# Nanobody mutations against a probable archaeal thymidylate kinase

The target is a probable thymidylate kinase from Archaea: MLIAVEGIDGSGKTTIVRFLVEELKKRGYDVVAFKEPTDSEYGKKIRQILKERKISPEEELKLFIKDREFNVRNNILPALKSGKVVIMDRYYYSTIAYQGALGLDIGKIKTLNEQFPKPDLVIILDVSPETALKRIKAKRKPDRFEDLEYLRKVRNIFLSLKNNIVVIDAERDIEEVKRDVLKVVLEHLEKSFKRSGGM

The starting nanobody, numbered sequentially along the chain: EVQLVESGGGLVQAGESLRLSCAASGSTVSDNLVGWYRQPPGKQREGVAAIGIFDLINYAESVKGRFAISKANAKNTVYLQMNSLRPEDTAVYYCKVMTPEGDYWGQGTQVTVSS

Co-folded model of the target and the binder:
């Protein structure tokens, strides 16, 4: 079972992923979470470049694809092969949304990512760009991707995505968001558990 | 420099099989997303099948169950096994290596399926 938690920066992804890991462990699931960008050489370059704003969108796409290759080879596939529930704090839906909002061909980005494991469930934590920036500024200085017009484009692309996607209103209180996300995840795990003969 | 050479095309009767090959040089099929595309007469080029670096495979709906993509990493070659061929499968078939920096195409091989 591969689950991706997606959304614009400030939507609460990290909080929800931590909550899901804790709750699924309590229920006896063997669960692991990974975050993209990773701590690979490519992930470190991505974080540096976001601060410096000095490369083309195509070069950024290459780094995200390479970081994902590392993550899939070293983390995601080994965990899936061992029967774990894998929760992603960002996955290739972030690349579609953020690099698509820079003007790259969304169809090409989708095709390039078909080489990676497809999630059984994608949760988009939806929040207005205004709310997202307020939450970010409360914690740190915004990076170059974190202005209202850009975040609005990114949000619109996230909301346009189809198939295996559940959109959760993350404007609400965090405890309501946690309950709804956990409900959706458990429903999907029960379906998968049933089909594999129930454990 | 990346070069792709397709072979195995030809004229066959409906219901017969063909196997296409794509020999790559200057790039490795094990390290790249590789696919087959086709251009039917008078139509736009369309995707047929693709295989990624983790052996994840995607097929066009029109060819599922009839076509099989595979690769031989030792030969740096990608194959398309085409079974139960139909007249609508008539096209020029192209091999493609897809990268973030750009795409590389072969010259194509003609497949003609007569009824």
């Amino acid at each position: 079972m591969l689950i991706a938690v997606e959304g614009i920066d400030g939507s609460g992804k990290t909080t929800i992923v931590r909550f899901l890991v804790e709750e699924l462990k309590k229920r006896g699931y063997d669960v692991v979470a990974f975050k993209e960008p990773t701590d690979s050489e490519y992930g470190k370059k991505i974080r540096q470049i976001l601060k410096e704003r000095k490369i083309s969108p195509e070069e950024e796409l290459k780094l995200f694809i390479k970081d994902r290759e590392f993550n899939v080879r070293n983390n995601i596939l080994p965990a899936l092969k061992s029967g774990k529930v894998v929760i992603m704090d960002r996955y290739y839906y972030s690349t579609i949304a953020y690099q698509g909002a820079l003007g790259l061909d969304i169809g090409k980005i989708k095709t390039l990512n078909e080489q990676f494991p497809k999630p059984d469930l994608v949760i988009i934590l939806d929040v207005s760009p205004e709310t997202a920036l307020k939450r970010i500024k409360a914690k740190r200085k915004p990076d170059r991707f974190e202005d209202l017009e850009y975040l609005r484009k990114v949000r619109n692309i996230f909301l346009s995505l189809k198939n295996n996607i559940v959109v959760i209103d993350a404007e609400r209180d965090i405890e309501e968001v946690k309950r709804d996300v956990l409900k959706v995840v458990l429903e999907h795990l029960e379906k998968s558990f049933k089909r594999s003969g129930g454990m | 420099e990346v070069q792709l050479v397709e072979s195995g095309g030809g004229l066959v009767q409906a219901g017969e099989s063909l196997r296409l090959s794509c020999a790559a040089s200057g790039s490795t099929v094990s390290d790249n997303l590789v696919g087959w595309y086709r251009q039917p007469p008078g139509k736009q080029r369309e995707g047929v099948a693709a295989i990624g670096i983790f052996d994840l495979i995607n097929y066009a709906e029109s060819v599922k169950g009839r076509f099989a993509i595979s690769k031989a990493n030792a030969k740096n070659t990608v194959y398309l096994q085409m079974n139960s061929l139909r007249p609508e499968d008539t096209a020029v078939y192209y091999c493609k290596v897809m990268t973030p920096e750009g795409d590389y195409w072969g010259q194509g091989t003609q497949v003609t399926v007569s009824s």

Nothing here is measured; all structures and binding effects are computational predictions.

## 1. G52E

G52, in the nanobody's CDR2, only grazes target Q115. With G52E, predicted recognition of the target is poorer, so the starting design remains the baseline. The mutant has no reliable pose. Glycine has no side chain, and there may simply be no room for glutamate here.

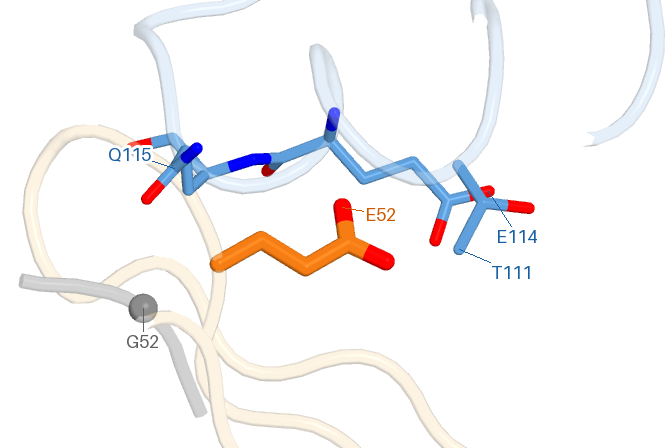
G52E overlaid on the earlier pose near target T111, E114 and Q115, with the old side chain gray, the new one orange and target residues blue. Here and below, any dashes link polar atoms that lie close in one sampled model; the text follows the consensus of the predictions, so the two can differ.

## 2. G52D

This mutant puts the shorter acid, aspartate, at the same glycine beside target Q115. The baseline is predicted to be the better binder and stays. Again the pose is uncertain. Shortening the acid does not help, which could reflect crowding, repulsion from target E114, or a need for glycine's flexible backbone.

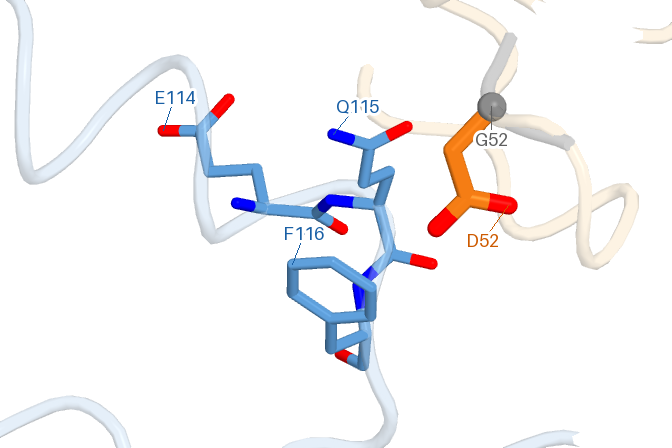
G52D overlaid on the earlier pose near target E114, Q115 and F116.

## 3. M98L and G102T

Both positions are in CDR3, where M98 lightly brushes target T111 and L112, and G102 brushes target K108. The pair seems to diminish predicted affinity and is dropped. No dependable pose emerges, and such faint original contacts do not explain the loss or show which mutation causes it.

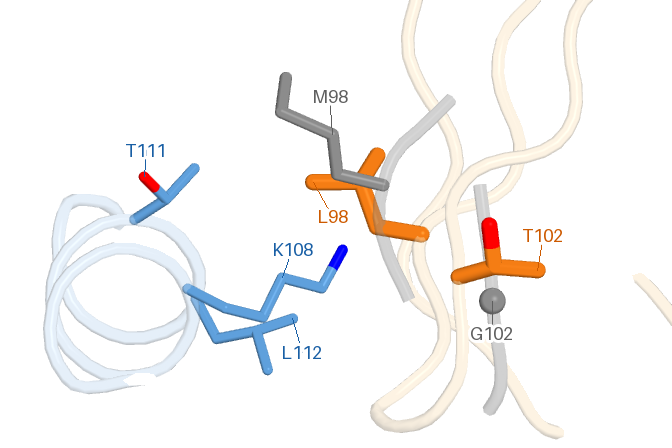
M98L and G102T with target K108, T111 and L112.

## 4. F54D and E101S

In CDR2, F54 rests against target E69, V72, R73, L77 and F116. In CDR3, E101 lies along target K62 and forms a salt bridge with it. On this prediction, the two mutations would make binding weaker, and neither is kept.

The mutant cannot be placed with confidence. Aspartate would put a charge on a largely greasy patch, while serine cannot form the salt bridge. Either could account for the result.

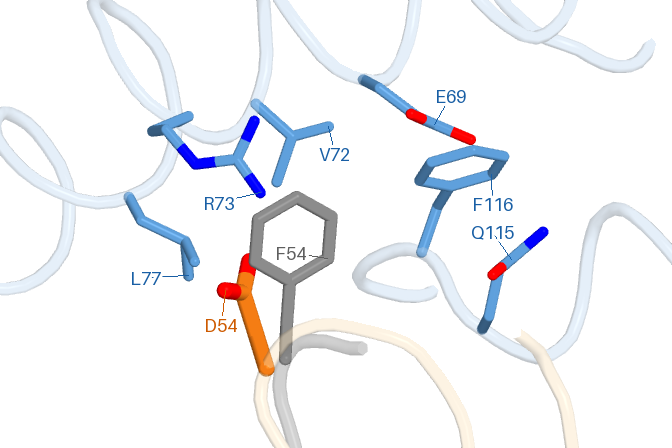
F54D overlaid on the earlier pose near target E69, V72, R73, L77, Q115 and F116.

## 5. T99E

T99 in CDR3 makes a backbone hydrogen bond to target K108. Against the baseline, T99E is predicted to leave the nanobody a poorer binder, so threonine stays. There is no trustworthy pose. An acid near a lysine sounds attractive, but the existing bond uses the backbone, and a long side chain may disturb the loop that presents it.

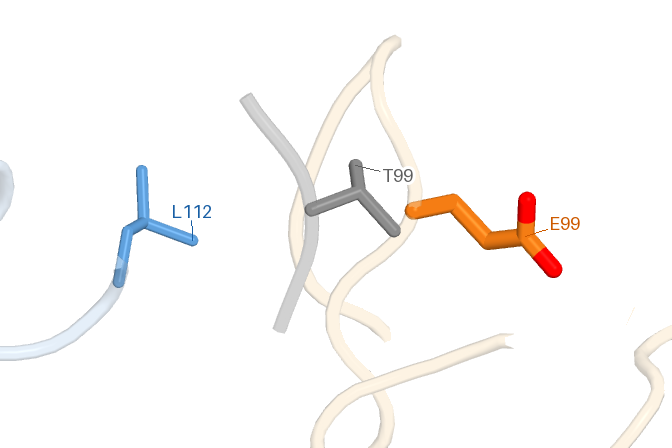
T99E overlaid on the earlier pose near target L112.

## 6. L33Y

L33 in CDR1 sits against target T111, L112 and Q115. In the model, L33Y appears to improve binding, and it becomes the baseline.

The tyrosine lies against target T111, E114 and Q115, and nanobody P100 gains a backbone hydrogen bond to target K108. In exchange, nanobody L56 loses its packing with target Q115, and nanobody N58 with target E114. A broad ring with a polar tip plausibly suits this partly polar surface better than leucine does.

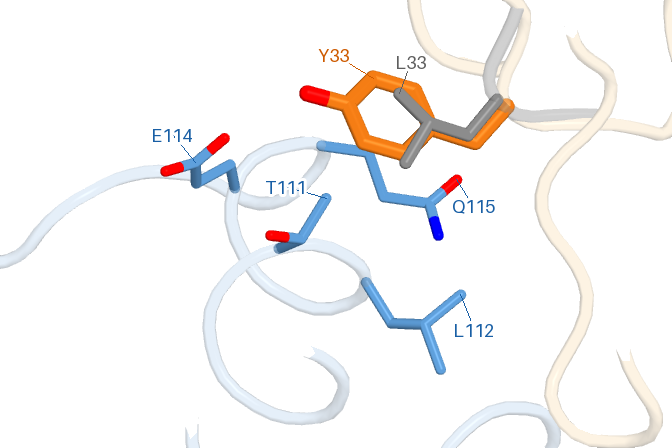
L33Y with target T111, L112, E114 and Q115.

## 7. F54L and L56Y

Both mutations are in CDR2. F54 covers target E69, V72, R73, L77 and F116, while L56 meets target F116 and P117. Predicted recognition is poorer in this mutant, so the baseline keeps L33Y alone.

L54 still reaches target E69, V72 and R73 but loses L77 and F116. Y56 adds target Q115 to that position's contacts, and nanobody P100 comes away from target I65. Leucine may underfill the ring's hydrophobic site, though its effect cannot be separated from that of L56Y.

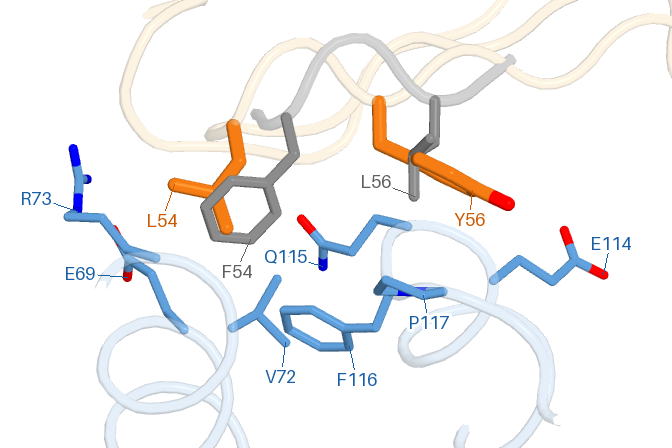
F54L and L56Y with target E69, V72, R73, E114, Q115, F116 and P117.

## 8. V34I and G102E

V34 in CDR1 has no consistent contact with the target, and G102 in CDR3 only skims target K108. With these mutations, the nanobody is predicted to outperform the baseline, and both are carried forward alongside L33Y.

I34 remains out of steady contact and E102 still only skims K108, but neighboring nanobody D103 gains a salt bridge to that lysine. Extra negative charge may suit this spot, or isoleucine may improve the nanobody's internal packing. Neither mutation is tested alone.

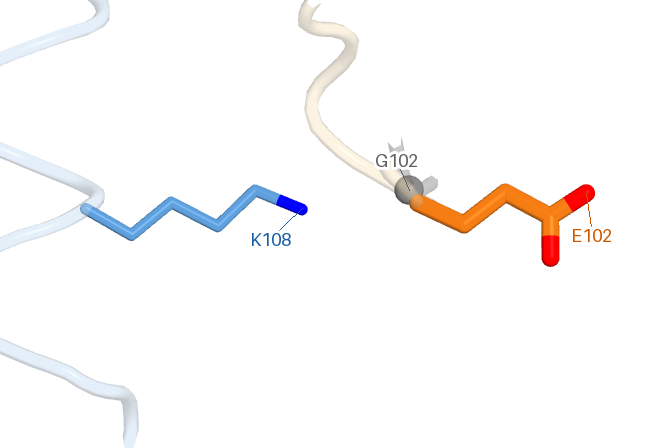
G102E with target K108.

## 9. I53P

I53 in CDR2 leans on target E69. I53P seems to diminish predicted affinity sharply and is discarded. The proline leaves E69 and makes only glancing contact with target Q115, while nanobody Y33 loses packing against target L112. Proline restricts the backbone and removes its NH, so it may distort the loop right beside F54.

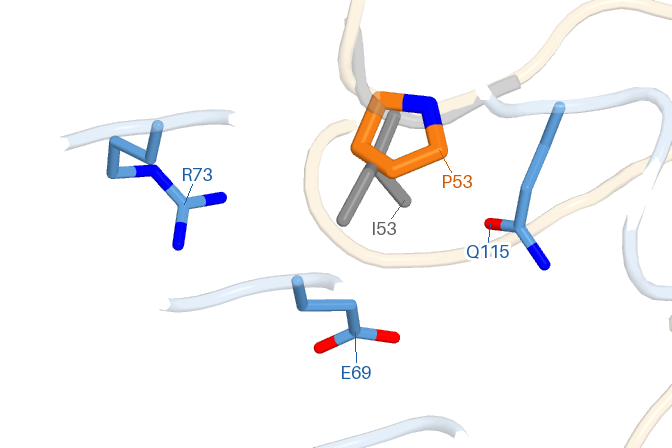
I53P with target E69, R73 and Q115.

## 10. T99M

This mutant replaces CDR3's T99, with its backbone hydrogen bond to target K108, by methionine. On this prediction, T99M would make binding much weaker, and the baseline stands. No convincing pose is found. Methionine is uncharged, so its shared problem with glutamate may be shape: both are long and lack threonine's branch next to the backbone.

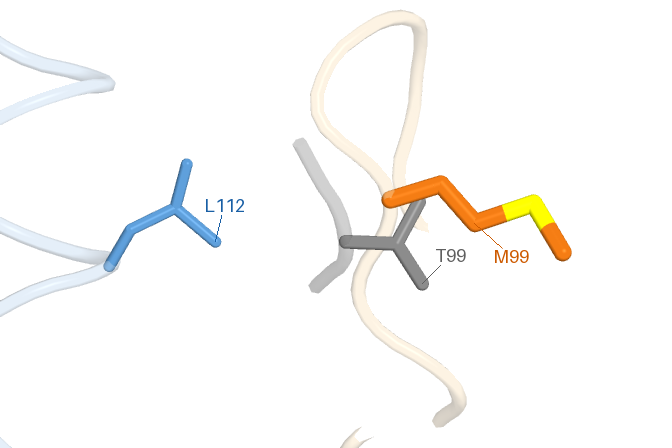
T99M with target L112.

## 11. F54W and E101Y

F54 occupies the target patch of E69, V72, R73, L77 and F116. Nanobody E101 packs against target K62 and pairs with its charge, but also sits near the like-charged target E59. Against the baseline, this mutant is predicted to be a far poorer binder and is not kept.

Its pose is unresolved. Tryptophan may be too bulky for the patch, and tyrosine gives up the salt bridge. Any relief of repulsion from E59 is apparently not enough to compensate.

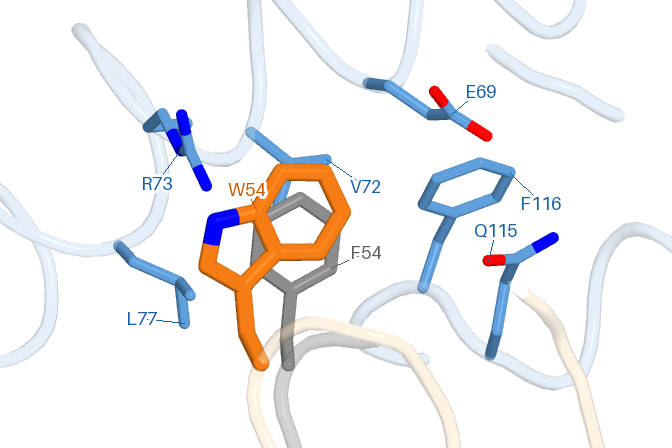
F54W with target E69, V72, R73, L77, Q115 and F116.

## 12. L56I and T99V

L56 in CDR2 contacts target F116 and P117, and T99 in CDR3 provides a backbone hydrogen bond to target K108. The pair appears to have little effect on predicted binding, so the baseline is unchanged.

I56 keeps both contacts and adds target Q115, V99 preserves the hydrogen bond, and nanobody P100 loses target I65. Valine has nearly threonine's shape, which suggests that a compact, branched side chain matters more at 99 than a hydroxyl does. Offsetting effects of the two mutations remain possible.

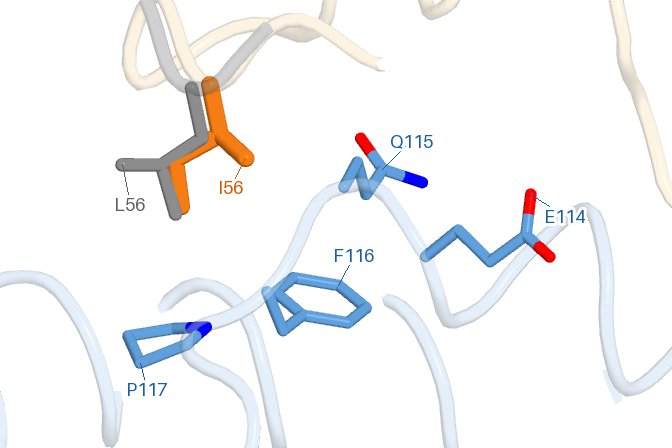
L56I with target E114, Q115, F116 and P117.

## 13. M98I and P100V

In CDR3, M98 has only faint contact with target T111 and L112. P100 nestles against target L61, K62 and I65 and makes a backbone hydrogen bond to target K108. Predicted recognition is better in this mutant, and both mutations join the baseline.

I98 stays marginal. V100 keeps the hydrogen bond, L61 and K62, and trades I65 for target E58 and L112. Elsewhere on the nanobody, E101 gains a backbone hydrogen bond to target K108, D103 loses its salt bridge there, and L56 regains target Q115. Y33 swaps packing on target T111 for a hydrogen bond to its backbone.

Replacing the rigid proline may let CDR3 settle more snugly, but M98I could contribute too.

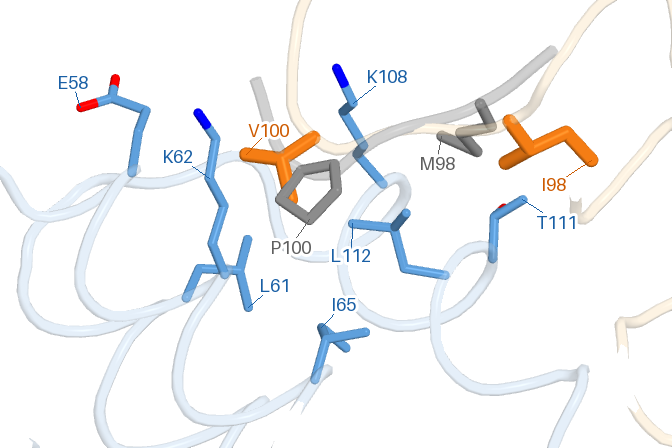
P100V and M98I with target E58, L61, K62, I65, K108, T111 and L112.

## 14. I53D

Here CDR2's I53, which rests on target E69, becomes aspartate. The baseline is predicted to be by far the better binder and is retained. The mutant has no reliable pose. Aspartate would face another acid, and like proline it gives up isoleucine's extended hydrophobic side chain, so both repulsion and lost packing are plausible causes.

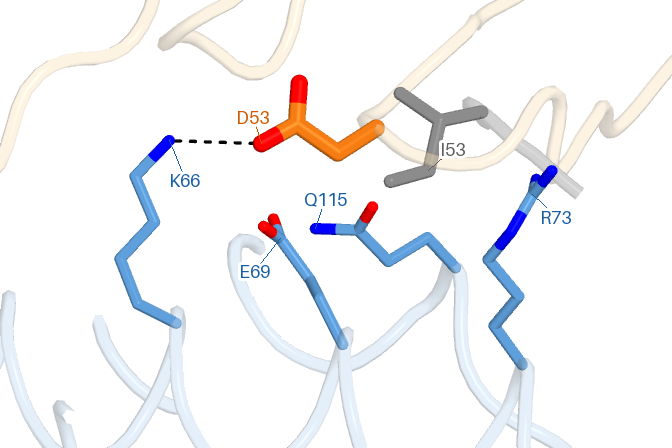
I53D with target K66, E69, R73 and Q115.

## 15. F54Y and N58S

F54 still covers target E69, V72, R73, L77 and F116, while N58, also in CDR2, now hydrogen-bonds to the backbone of target E114. The pair seems to diminish predicted affinity greatly and is set aside.

No pose can be trusted. Tyrosine could bury a hydroxyl among hydrophobic residues, and serine may be too short to reach E114. The blame cannot be assigned to either alone.

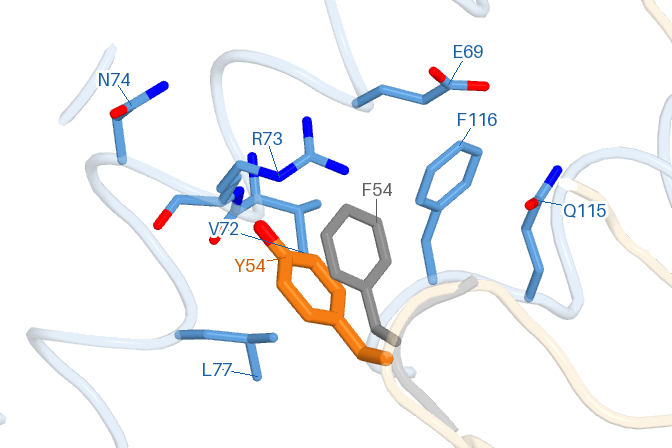
F54Y overlaid on the earlier pose near target E69, V72, R73, N74, L77, Q115 and F116.

## 16. Y33P

Y33 in CDR1 hydrogen-bonds to the backbone of target T111 and lies against target L112 and Q115. On this prediction, Y33P would make binding much weaker, so tyrosine stays.

Proline retains only the Q115 contact, and nanobody E101 loses its backbone hydrogen bond to target K108. New packing of nanobody I98 against target L112 and a restored salt bridge from nanobody D103 to K108 do not make up for it. As with leucine, the position probably misses tyrosine's reach and hydroxyl.

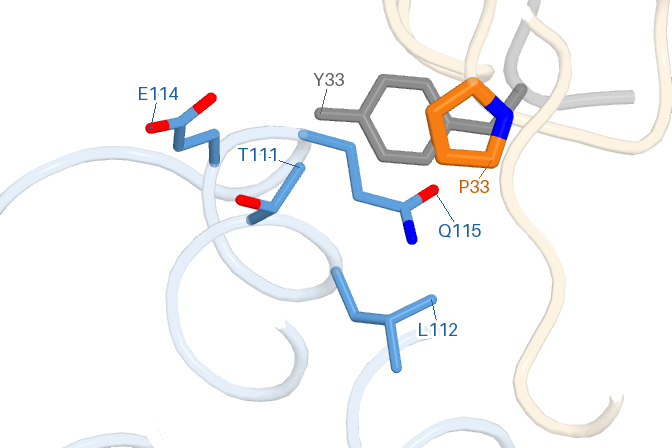
Y33P with target T111, L112, E114 and Q115.

## The resulting design and what the target wants

The best design carries L33Y, V34I, M98I, P100V and G102E. It is predicted to bind far better than the starting nanobody, with a confidently modelled interface.

Its sequence: EVQLVESGGGLVQAGESLRLSCAASGSTVSDNYIGWYRQPPGKQREGVAAIGIFDLINYAESVKGRFAISKANAKNTVYLQMNSLRPEDTAVYYCKVITVEEDYWGQGTQVTVSS

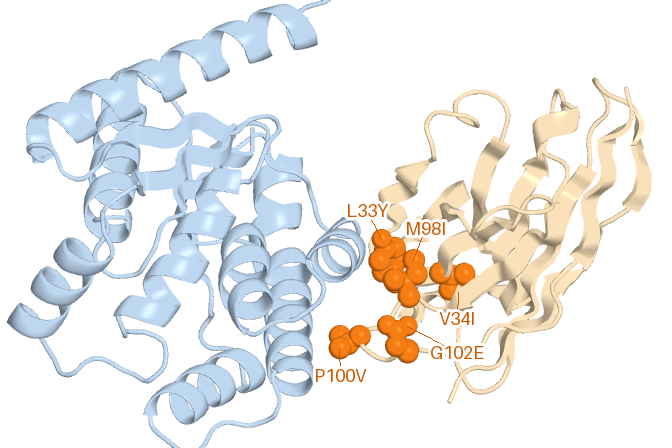
The whole final complex, with the target pale blue, the nanobody pale orange and side chains that differ from the start as orange spheres.

In CDR1, the predictions favor tyrosine at 33, covering target L112 and Q115 and hydrogen-bonding to the T111 backbone. In CDR2, they favor glycine at 52 followed by hydrophobic side chains: I53 against target E69, F54 on the patch around target V72, L77 and F116, and leucine or perhaps isoleucine at 56 against target Q115 to P117. Nanobody N58 adds a hydrogen bond to the target E114 backbone.

In CDR3, they favor threonine or perhaps valine at 99 and valine at 100, with backbone hydrogen bonds from positions 99 to 101 to target K108. Acids complement the target's lysines: in the final model, E101 pairs with K62 and E102 with K108. I34 and I98 make little or no contact, and their benefit, like that of V100 and E102, is seen only in pairs.

The predictions argue against acids at 52 or 53, proline at 33 or 53, and long side chains at 99. Every mutant that replaces F54 or E101 also fares worse, always with a second mutation present, so the cautious choice is to keep both.